# Antibody Fv design against a Streptomyces AQJ64_40280 family protein

The target was an AQJ64_40280 family protein from an unclassified Streptomyces.

Target sequence: MQVNVEWVDARVRLPHPGEPVAAATFGTWPHDFHDRSVAGEHYWLVRPMVFHDLYIPTTFQHRSDDDSHYHDCFVDSDGIIRYPPGGPGEDHITHWAALPFLPGLSVHVAGGPEAGAALRRAREATGLR

Starting Fv, numbered sequentially along each chain: VH: EVQLQQSGAELVKAGASVKLSCPASGLTSKNYSMHWVKQRPEQGLEWIGRILIKNGYTKFDPKFQGKATITADTSSNTAYLQLSSLTSEDTAVYYCARLYLLGLDYWGQGTTLTVSS VL: DIQMTQSSSSFSVSLGDRVTITCKATEDISNRLAWYQQKPGSAPRLLISGASNLETGVPSRFSGSGSGKDYTLSITSLQTEDVATYYCQQKMGGLITFGGGTKLEIK

Modelled complex:
């Protein structure tokens, strides 16, 4: 089965919070990049991330409030935080696309403090080891 | 005690620009966004845009792109709204409001802007 | 853009009434909804965030409910200080929109 993927410019529109997306950084390798085989070429780095209007890392719940929550950002499963262009930092998420669902299946998406517990319950319910 | 003490009323000529201020006091964190909201006489609330105070990241309602600019001075905890090319449609009360967690929990008293021809 | 509709622009109410104000979104907003109270000449006041979380200092006669696209604000025993205009507000995808407002008036 093949499906069309529609890439959305993150400068124009952001995903709904809690929705897992294919998050892409579009860029150009520096012309003086050490690997000359790709120097000056365009690249398209894609990873699964979830957009959050409010993100509170579970590993930092007991830290100062300046480190305890984040707004309007993309977060991957490792807790890496990235912003659209115009936001802080580097490696901005320039584009995103909805992830396809398997036909006929319901998907439960969990994030933040409940992500670990939800995943454990799902593994137990499906019999995966 | 958190207070958003907006600048005073403005009377400005059509075609000019104005810059409204929203100094915040009593805040213990810079991890919030400051929002600007327009309310015309006897009308509802219109969201203009916001800035993330810590990093300067702005977002606007498309209706206000090109009309509004939002900036902040993180050292003074002050957000600013600049409106350009003023017309009679810009006559309104302008509120600033903080988003810390899930809602706009502190509001300024509002700044009345009157645009004269 | 997600639009928010408050179907009634005003209600005539009596003291002690139970009042229900509704708000409908054009898309599922996953409880990203807040309710505000505004009295004439004053800034809005946050009553409820996250569809149902009562803000500190707000009387317990106020409550919020709903999910998906449909949300309600309830006042279980209306008092004179509750006469105001009420706005719902969504925040999805980095944008905020407000409902058109519902004004409560005493009969």
């Amino acid at each position: 089965m093949q499906v069309n993927v529609e890439w959305v410019d993150a400068r124009v529109r952001l995903p709904h919070p809690g929705e897992p997306v294919a998050a892409a950084t579009f860029g150009t390798w520096p012309h003086d990049f050490h690997d000359r085989s790709v120097a000056g070429e365009h690249y398209w780095l894609v990873r699964p991330m979830v957009f959050h209007d409010l993100y509170i890392p579970t590993t930092f719940q007991h830290r100062s409030d300046d480190d305890s929550h984040y707004h309007d950002c993309f977060v991957d499963s490792d807790g890496i935080i990235r912003y659209p262009p115009g936001g802080p930092g580097e490696d901005h998420i320039t584009h995103w696309a909805a992830l396809p669902f398997l036909p006929g299946l319901s998907v439960h998406v969990a994030g933040g403090p409940e992500a670990g517990a939800a995943l454990r319950r799902a593994r137990e319910a499906t019999g995966l080891r | 005690e958190v207070q958003l003490q907006q600048s005073g009323a403005e009377l400005v000529k059509a075609g000019a620009s104005v810059k409204l201020s929203c100094p915040a006091s009593g805040l213990t964190s810079k991890n919030y966004s400051m929002h600007w909201v327009k309310q015309r006489p006897e009308q509802g609330l219109e969201w203009i845009g916001r800035i993330l105070i810590k990093n300067g990241y702005t977002k606007f309602d498309p209706k206000f792109q090109g009309k509004a600019t939002i900036t902040a001075d993180t050292s003074s905890n002050t957000a600013y709204l600049q409106l350009s090319s003023l017309t009679s449609e810009d006559t309104a009360v302008y509120y600033c409001a903080r988003l810390y967690l899930l809602g706009l929990d502190y509001w300024g008293q509002g700044t009345t802007l009157t645009v004269s021809s | 853009d997600i639009q928010m509709t408050q179907s009634s622009s005003s209600f005539s109410v009596s003291l002690g009434d139970r009042v229900t104000i509704t708000c409908k979104a054009t898309e599922d907003i996953s409880n990203r909804l807040a309710w505000y109270q505004q009295k004439p000449g004053s800034a809005p006041r946050l009553l409820i965030s996250g569809a149902s979380n009562l803000e500190t200092g707000v009387p317990s006669r106020f409550s919020g409910s709903g999910s998906g696209k449909d949300y309600t604000l309830s006042i279980t025993s209306l008092q004179t200080e509750d006469v105001a205009t009420y706005y719902c507000q969504q925040k999805m995808g980095g944008l905020i929109t407000f409902g058109g407002g519902t004004k409560l008036e005493i009969k």

All structures and binding effects described here were predicted, and none was measured.

1. Heavy-chain S33N, in CDR-H1, was predicted to favor binding. The serine had made no lasting contact, and the longer asparagine only grazed target H71. The Fv settled differently, however: heavy-chain S29 gained a hydrogen bond to target D65, and heavy-chain N31 lay against D65 and bonded to its backbone. The benefit probably came through these neighbors. This mutant became the incumbent.

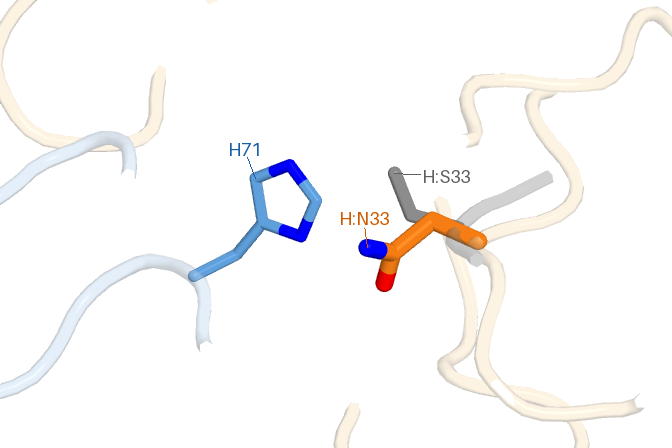
Heavy-chain S33N beside target H71, with the old side chain in gray, the new one in orange and target residues in blue. Dashes in these pictures mark polar contacts in a single prediction; only those that persist from model to model count as bonds in the text.

2. With light-chain G94H present in CDR-L3, the modelled hold on the target loosened. The glycine had skimmed target D72, whereas the histidine rested against target L14. The Fv moved, and heavy-chain S29 and N31 lost contacts with target D65 and H69. The new contact apparently did not repay those losses, and the swap was dropped.

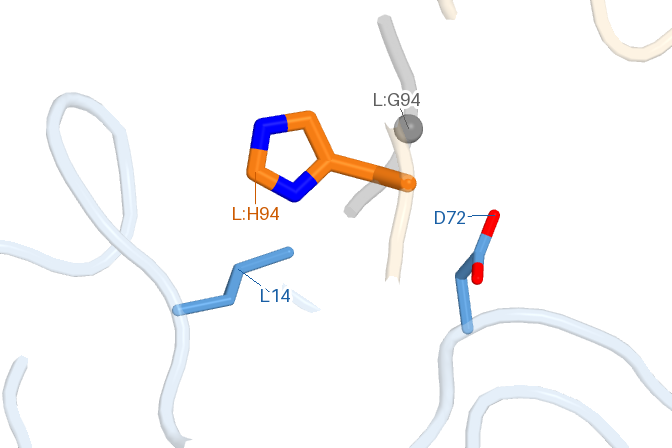
Light-chain G94H with target L14 and D72.

3. For heavy-chain K30I, in CDR-H1, the computed result was a loss relative to the incumbent. The lysine had only brushed target D65, and the isoleucine found no regular partner. The Fv was displaced, and the flanking heavy-chain S29 and N31 let go of D65. A positive, flexible side chain may have helped keep this loop beside the acidic patch. The lysine stayed.

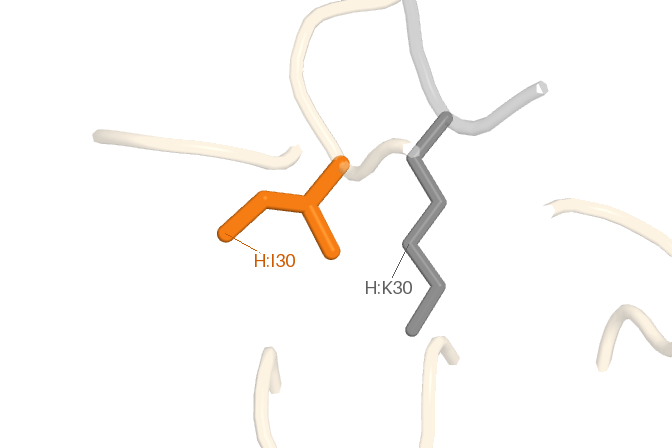
Heavy-chain K30I, with no target residue near enough to be drawn.

4. Once light-chain D28G was made in CDR-L1, the binder was expected to grip about as tightly as the incumbent. The aspartate's glancing contact with target H16 disappeared, as did the contact between heavy-chain L99 and target H71. Neither seemed to matter much here, and the swap was not kept.

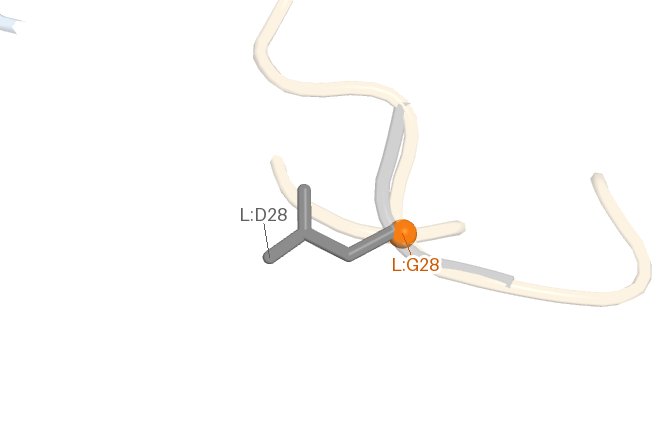
Light-chain D28G, with the old binder laid onto the new pose and no target residue within drawing range.

5. Heavy-chain Y57G, in CDR-H2, strongly disfavored binding in the model. The tyrosine had hydrogen-bonded to the backbone of target D72 and lain against D72, Y83, P84, G86, G87 and P88. Such a proline- and glycine-rich loop offers a good surface for an aromatic ring, and glycine could only graze G86. The Fv repositioned, with heavy-chain S29 and N31 trading target D65 for D67 and light-chain R32 meeting target P17. The tyrosine was retained.

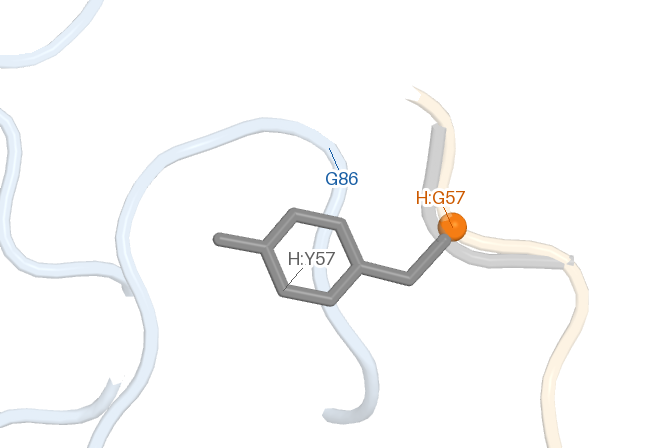
Heavy-chain Y57G near target G86, with the old binder laid onto the new pose.

6. With light-chain G50Y in CDR-L2, the predicted hold weakened. The glycine had had no consistent partner, while the tyrosine reached target E114, touching it and forming a hydrogen bond. The Fv moved as well: heavy-chain S29 switched from target D65 to D67, and heavy-chain N31 lost D65. Reaching this outlying residue may have pulled the binder out of a better fit, and the incumbent stood.

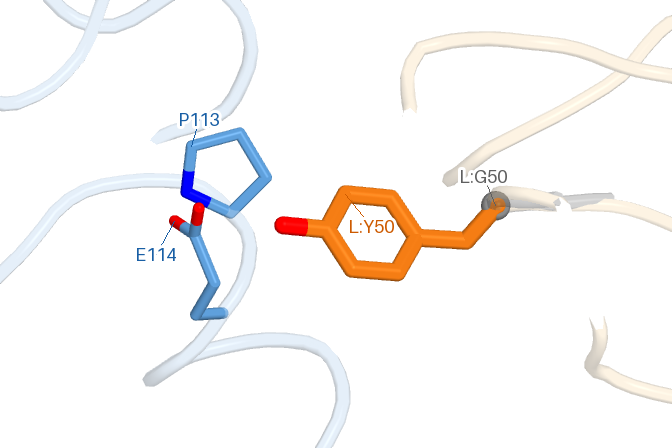
Light-chain G50Y with target P113 and E114, the old binder laid onto the new pose.

7. The light-chain G94Y mutant was computed to be on a par with the incumbent. Like the earlier histidine, tyrosine exchanged a faint contact with target D72 for one with L14, but this time the Fv stayed in place. Heavy-chain N31 also met target D66, and light-chain E55 formed a salt bridge with target R120. Bulk alone therefore seemed not to have been the histidine's problem, although the added contacts brought no evident benefit. The glycine remained.

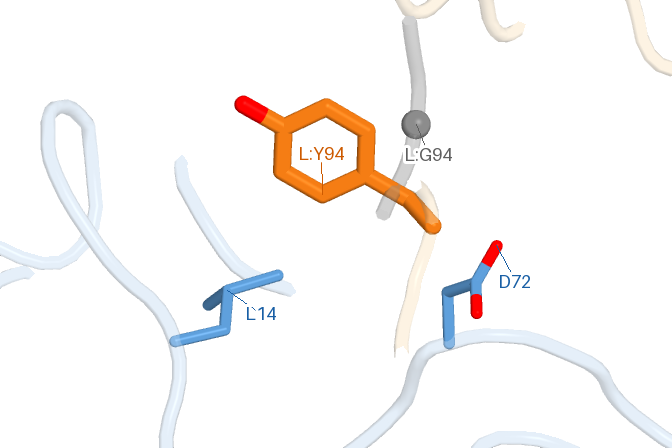
Light-chain G94Y with target L14 and D72.

8. Once heavy-chain N31H was made in CDR-H1, the binder was predicted to grip far more loosely. The asparagine had nestled against target D65 and H69 and hydrogen-bonded to both backbones, while its own backbone bonded to H69. The histidine mutant could not be placed reliably, so its contacts were unknown. A rigid ring plausibly could not reproduce the fit of the small amide. The swap was discarded.

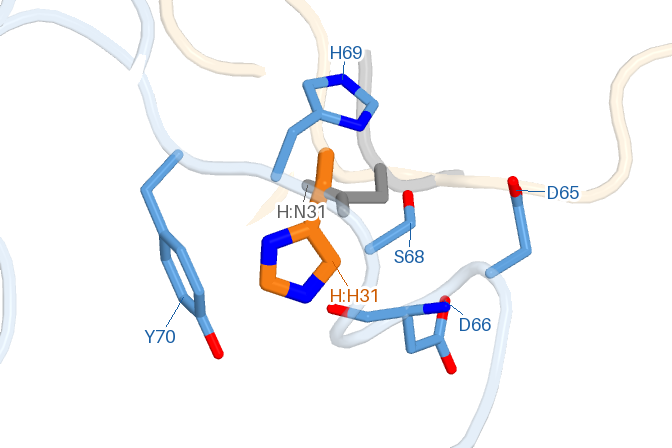
Heavy-chain N31H among target D65, D66, S68, H69 and Y70.

9. Heavy-chain K at the same site, the swap N31K, was expected to disfavor binding heavily. Again no dependable complex emerged. A positive charge might seem suited to target D65 and D66, but lysine is long and, unlike an amide, cannot accept a hydrogen bond through its side chain. The site appeared to depend more on hydrogen-bond geometry than on charge, and the asparagine was kept.

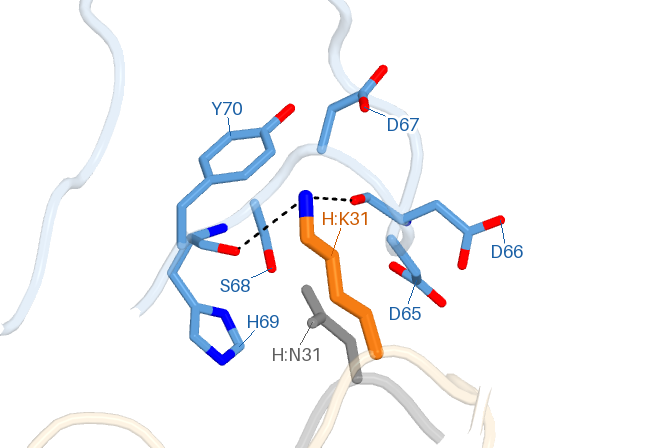
Heavy-chain N31K beside the target stretch from D65 to Y70.

10. With heavy-chain Y57R present, the computed hold loosened greatly, and the binder's position became too uncertain to read contacts from. Arginine is large and could in principle pair with target D72, but it lacks the tyrosine's aromatic ring. Together with the glycine mutant, this suggested that the target loop around P84 to P88 needed that ring and not merely a large side chain. The incumbent was unchanged.

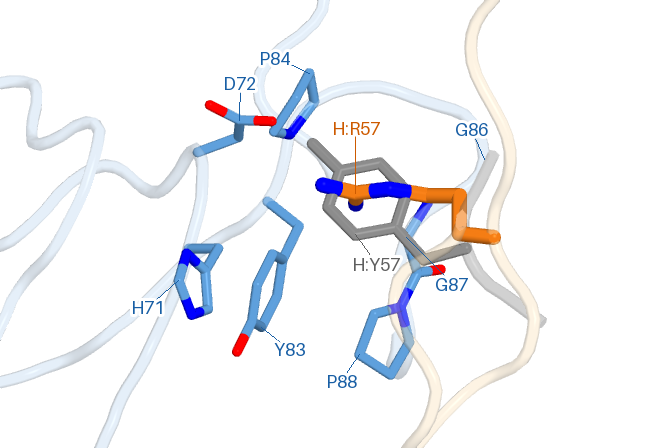
Heavy-chain Y57R with target H71, D72, Y83, P84 and G86 to P88.

11. For heavy-chain N33D, the predicted result was parity with the incumbent. Where asparagine had grazed target H71, aspartate pressed against it and made a hydrogen bond, a natural pairing for a carboxylate and a histidine. Meanwhile heavy-chain Y57 lost its hydrogen bond and side contact with target D72. The gain and loss may have cancelled, and asparagine was carried forward.

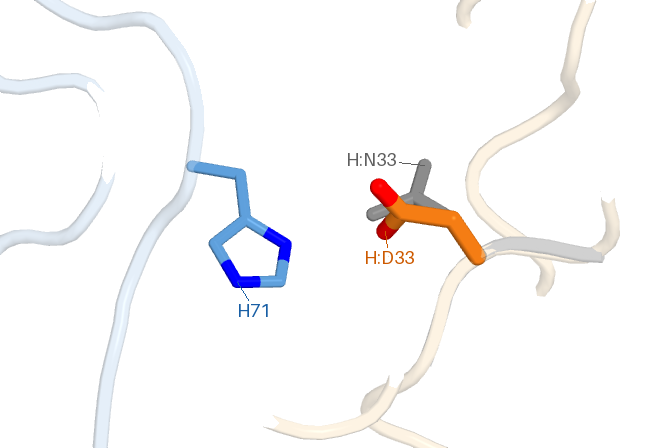
Heavy-chain N33D beside target H71, with the old binder laid onto the new pose.

12. Once heavy-chain L99I was made in CDR-H3, the modelled grip was much looser than the incumbent's. Leucine had leaned on target H71, and its isomer yielded no trustworthy arrangement. That contact had vanished harmlessly in mutant 4, so its loss alone was an unlikely explanation. Isoleucine branches closer to the backbone and may have distorted the loop. The leucine stayed.

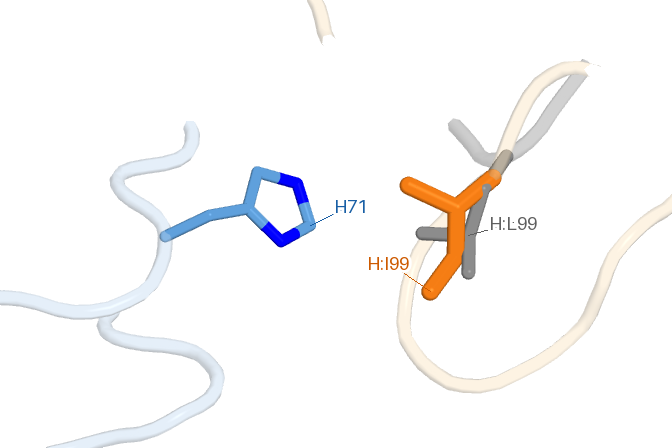
Heavy-chain L99I next to target H71.

13. Heavy-chain S29V, in CDR-H1, was predicted to disfavor binding by a wide margin. The serine had hydrogen-bonded to target D65, and the valine mutant had no well-defined placement. Valine has no hydroxyl to offer and would put a branched, nonpolar group beside a carboxylate, either of which could account for the result. The swap was rejected.

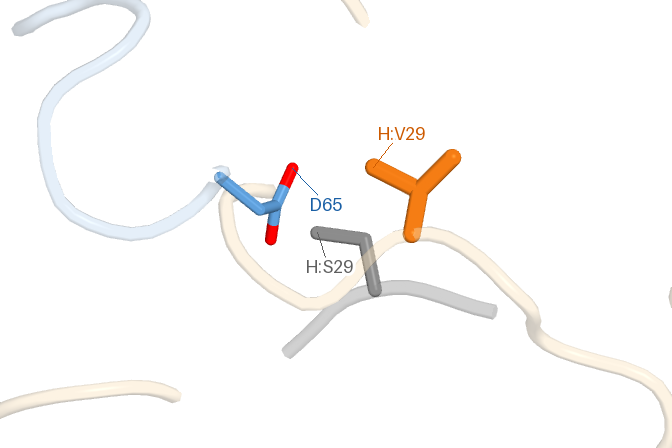
Heavy-chain S29V near target D65, with the mutant laid onto the earlier design's pose.

14. With heavy-chain L52H present in CDR-H2, the predicted hold tightened. Neither leucine nor histidine touched the target consistently. Nearby, heavy-chain K54 exchanged a hydrogen bond to the backbone of target D66 for close contact and a salt bridge with that residue, while heavy-chain Y100 lost a hydrogen bond to target D65. The histidine probably acted indirectly, by helping to present the lysine to D66. This mutant became the incumbent.

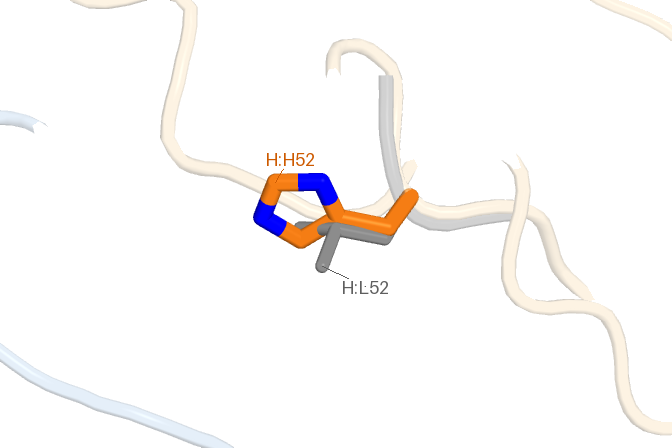
Heavy-chain L52H, with the old binder laid onto the new pose and no target residue close enough to show.

15. For light-chain G93R, in CDR-L3, the computed result was a gain over the incumbent. Glycine had only skimmed target L14, P15, P17 and F51. Arginine lay against L14 and P15, and its backbone hydrogen-bonded to target D53. Heavy-chain L101 also gained contact with target L54, and light-chain R32 with P17, although light-chain E27 lost its bond to target H16. The arginine formed no salt bridge, so its long side chain probably helped by covering nonpolar surface. It was carried forward in the new incumbent.

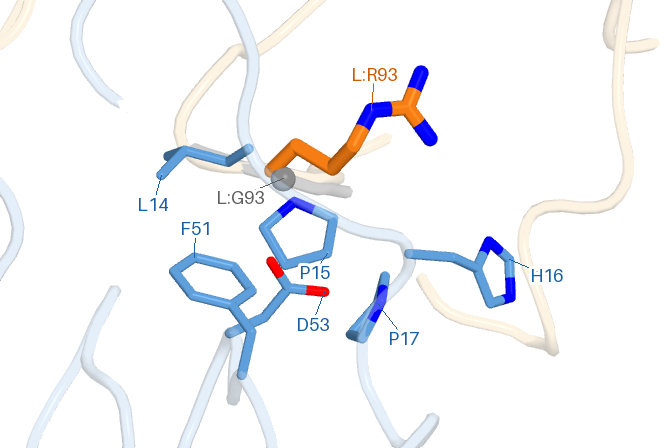
Light-chain G93R with target L14, P15, H16, P17, F51 and D53.

16. Once heavy-chain N31L was made, the binder was expected to grip more loosely than the incumbent. The asparagine by now also hydrogen-bonded to target S68 and H69, besides the backbones of D65 and H69. Leucine, similar in shape, fitted against D65, D66 and H69 and kept its own backbone bond to H69, but lost the amide's bonds. Heavy-chain S29 released D65, while heavy-chain Y100 gained a backbone bond to target H71. Shape apparently preserved part of the fit but could not replace polarity, so the asparagine stayed.

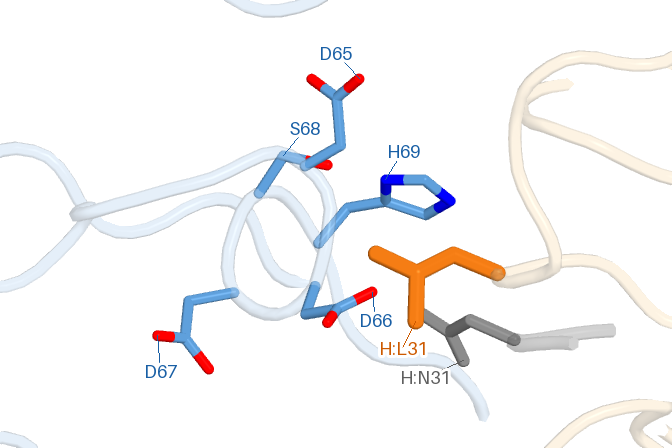
Heavy-chain N31L beside the target stretch from D65 to H69.

17. Light-chain K91S, in CDR-L3, strongly disfavored predicted binding. The lysine had formed a salt bridge with target D72, whereas the short, neutral serine only brushed target D53. Heavy-chain K59 picked up a bridge to D72 and light-chain R93 reached target P17, but heavy-chain S29 and N31 lost D65. The substitute bridge seemed unable to hold the Fv as the original had, and the lysine was retained.

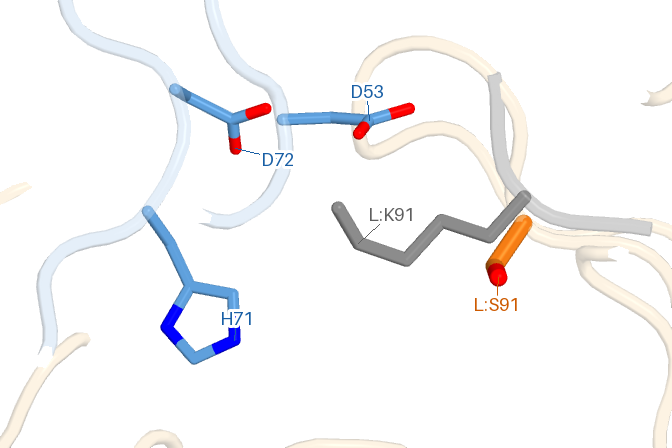
Light-chain K91S with target D53, H71 and D72.

The best design overall was mutant 15, which carried heavy-chain S33N and L52H and light-chain G93R. It was predicted to bind far better than the starting Fv, although confidence in its modelled interface was only moderate.

Final Fv: VH: EVQLQQSGAELVKAGASVKLSCPASGLTSKNYNMHWVKQRPEQGLEWIGRIHIKNGYTKFDPKFQGKATITADTSSNTAYLQLSSLTSEDTAVYYCARLYLLGLDYWGQGTTLTVSS VL: DIQMTQSSSSFSVSLGDRVTITCKATEDISNRLAWYQQKPGSAPRLLISGASNLETGVPSRFSGSGSGKDYTLSITSLQTEDVATYYCQQKMRGLITFGGGTKLEIK

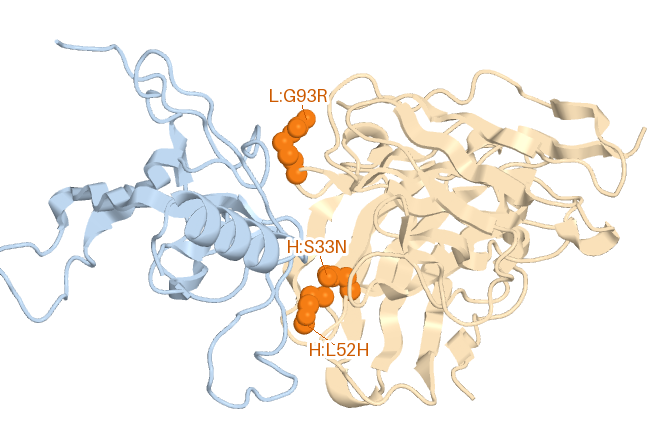
The whole final complex, with the target in pale blue, the binder in pale orange and the side chains that differ from the start as orange spheres.

The predictions favored small polar side chains against the target loop from D65 to H69, namely serine at heavy-chain 29 and asparagine at heavy-chain 31. They favored the tyrosine ring at heavy-chain 57 against the loop from Y83 to P88, and lysine at light-chain 91 opposite D72 on its strand. Other salt bridges, not tested directly, joined heavy-chain R50 to D72, heavy-chain K54 to D66 and light-chain R32 to D53. Heavy-chain Y100, L101 and L102 covered target H69 and L54, while light-chain M92 and the long side chain of R93 covered the target loop from L14 to P17. Away from the main contacts, the models preferred lysine at heavy-chain 30, asparagine or aspartate at 33, histidine at 52 and leucine at 99.

The predictions argued against nonpolar or larger residues in place of heavy-chain S29 and N31, against losing the ring of Y57 or the charge of light-chain K91, and against isoleucine at heavy-chain 99. Extra contacts from light-chain 50 or 94 brought no predicted gain. Above all, the models favored keeping CDR-H1 on target D65, since every weaker mutant whose contacts could be read had lost part of that attachment.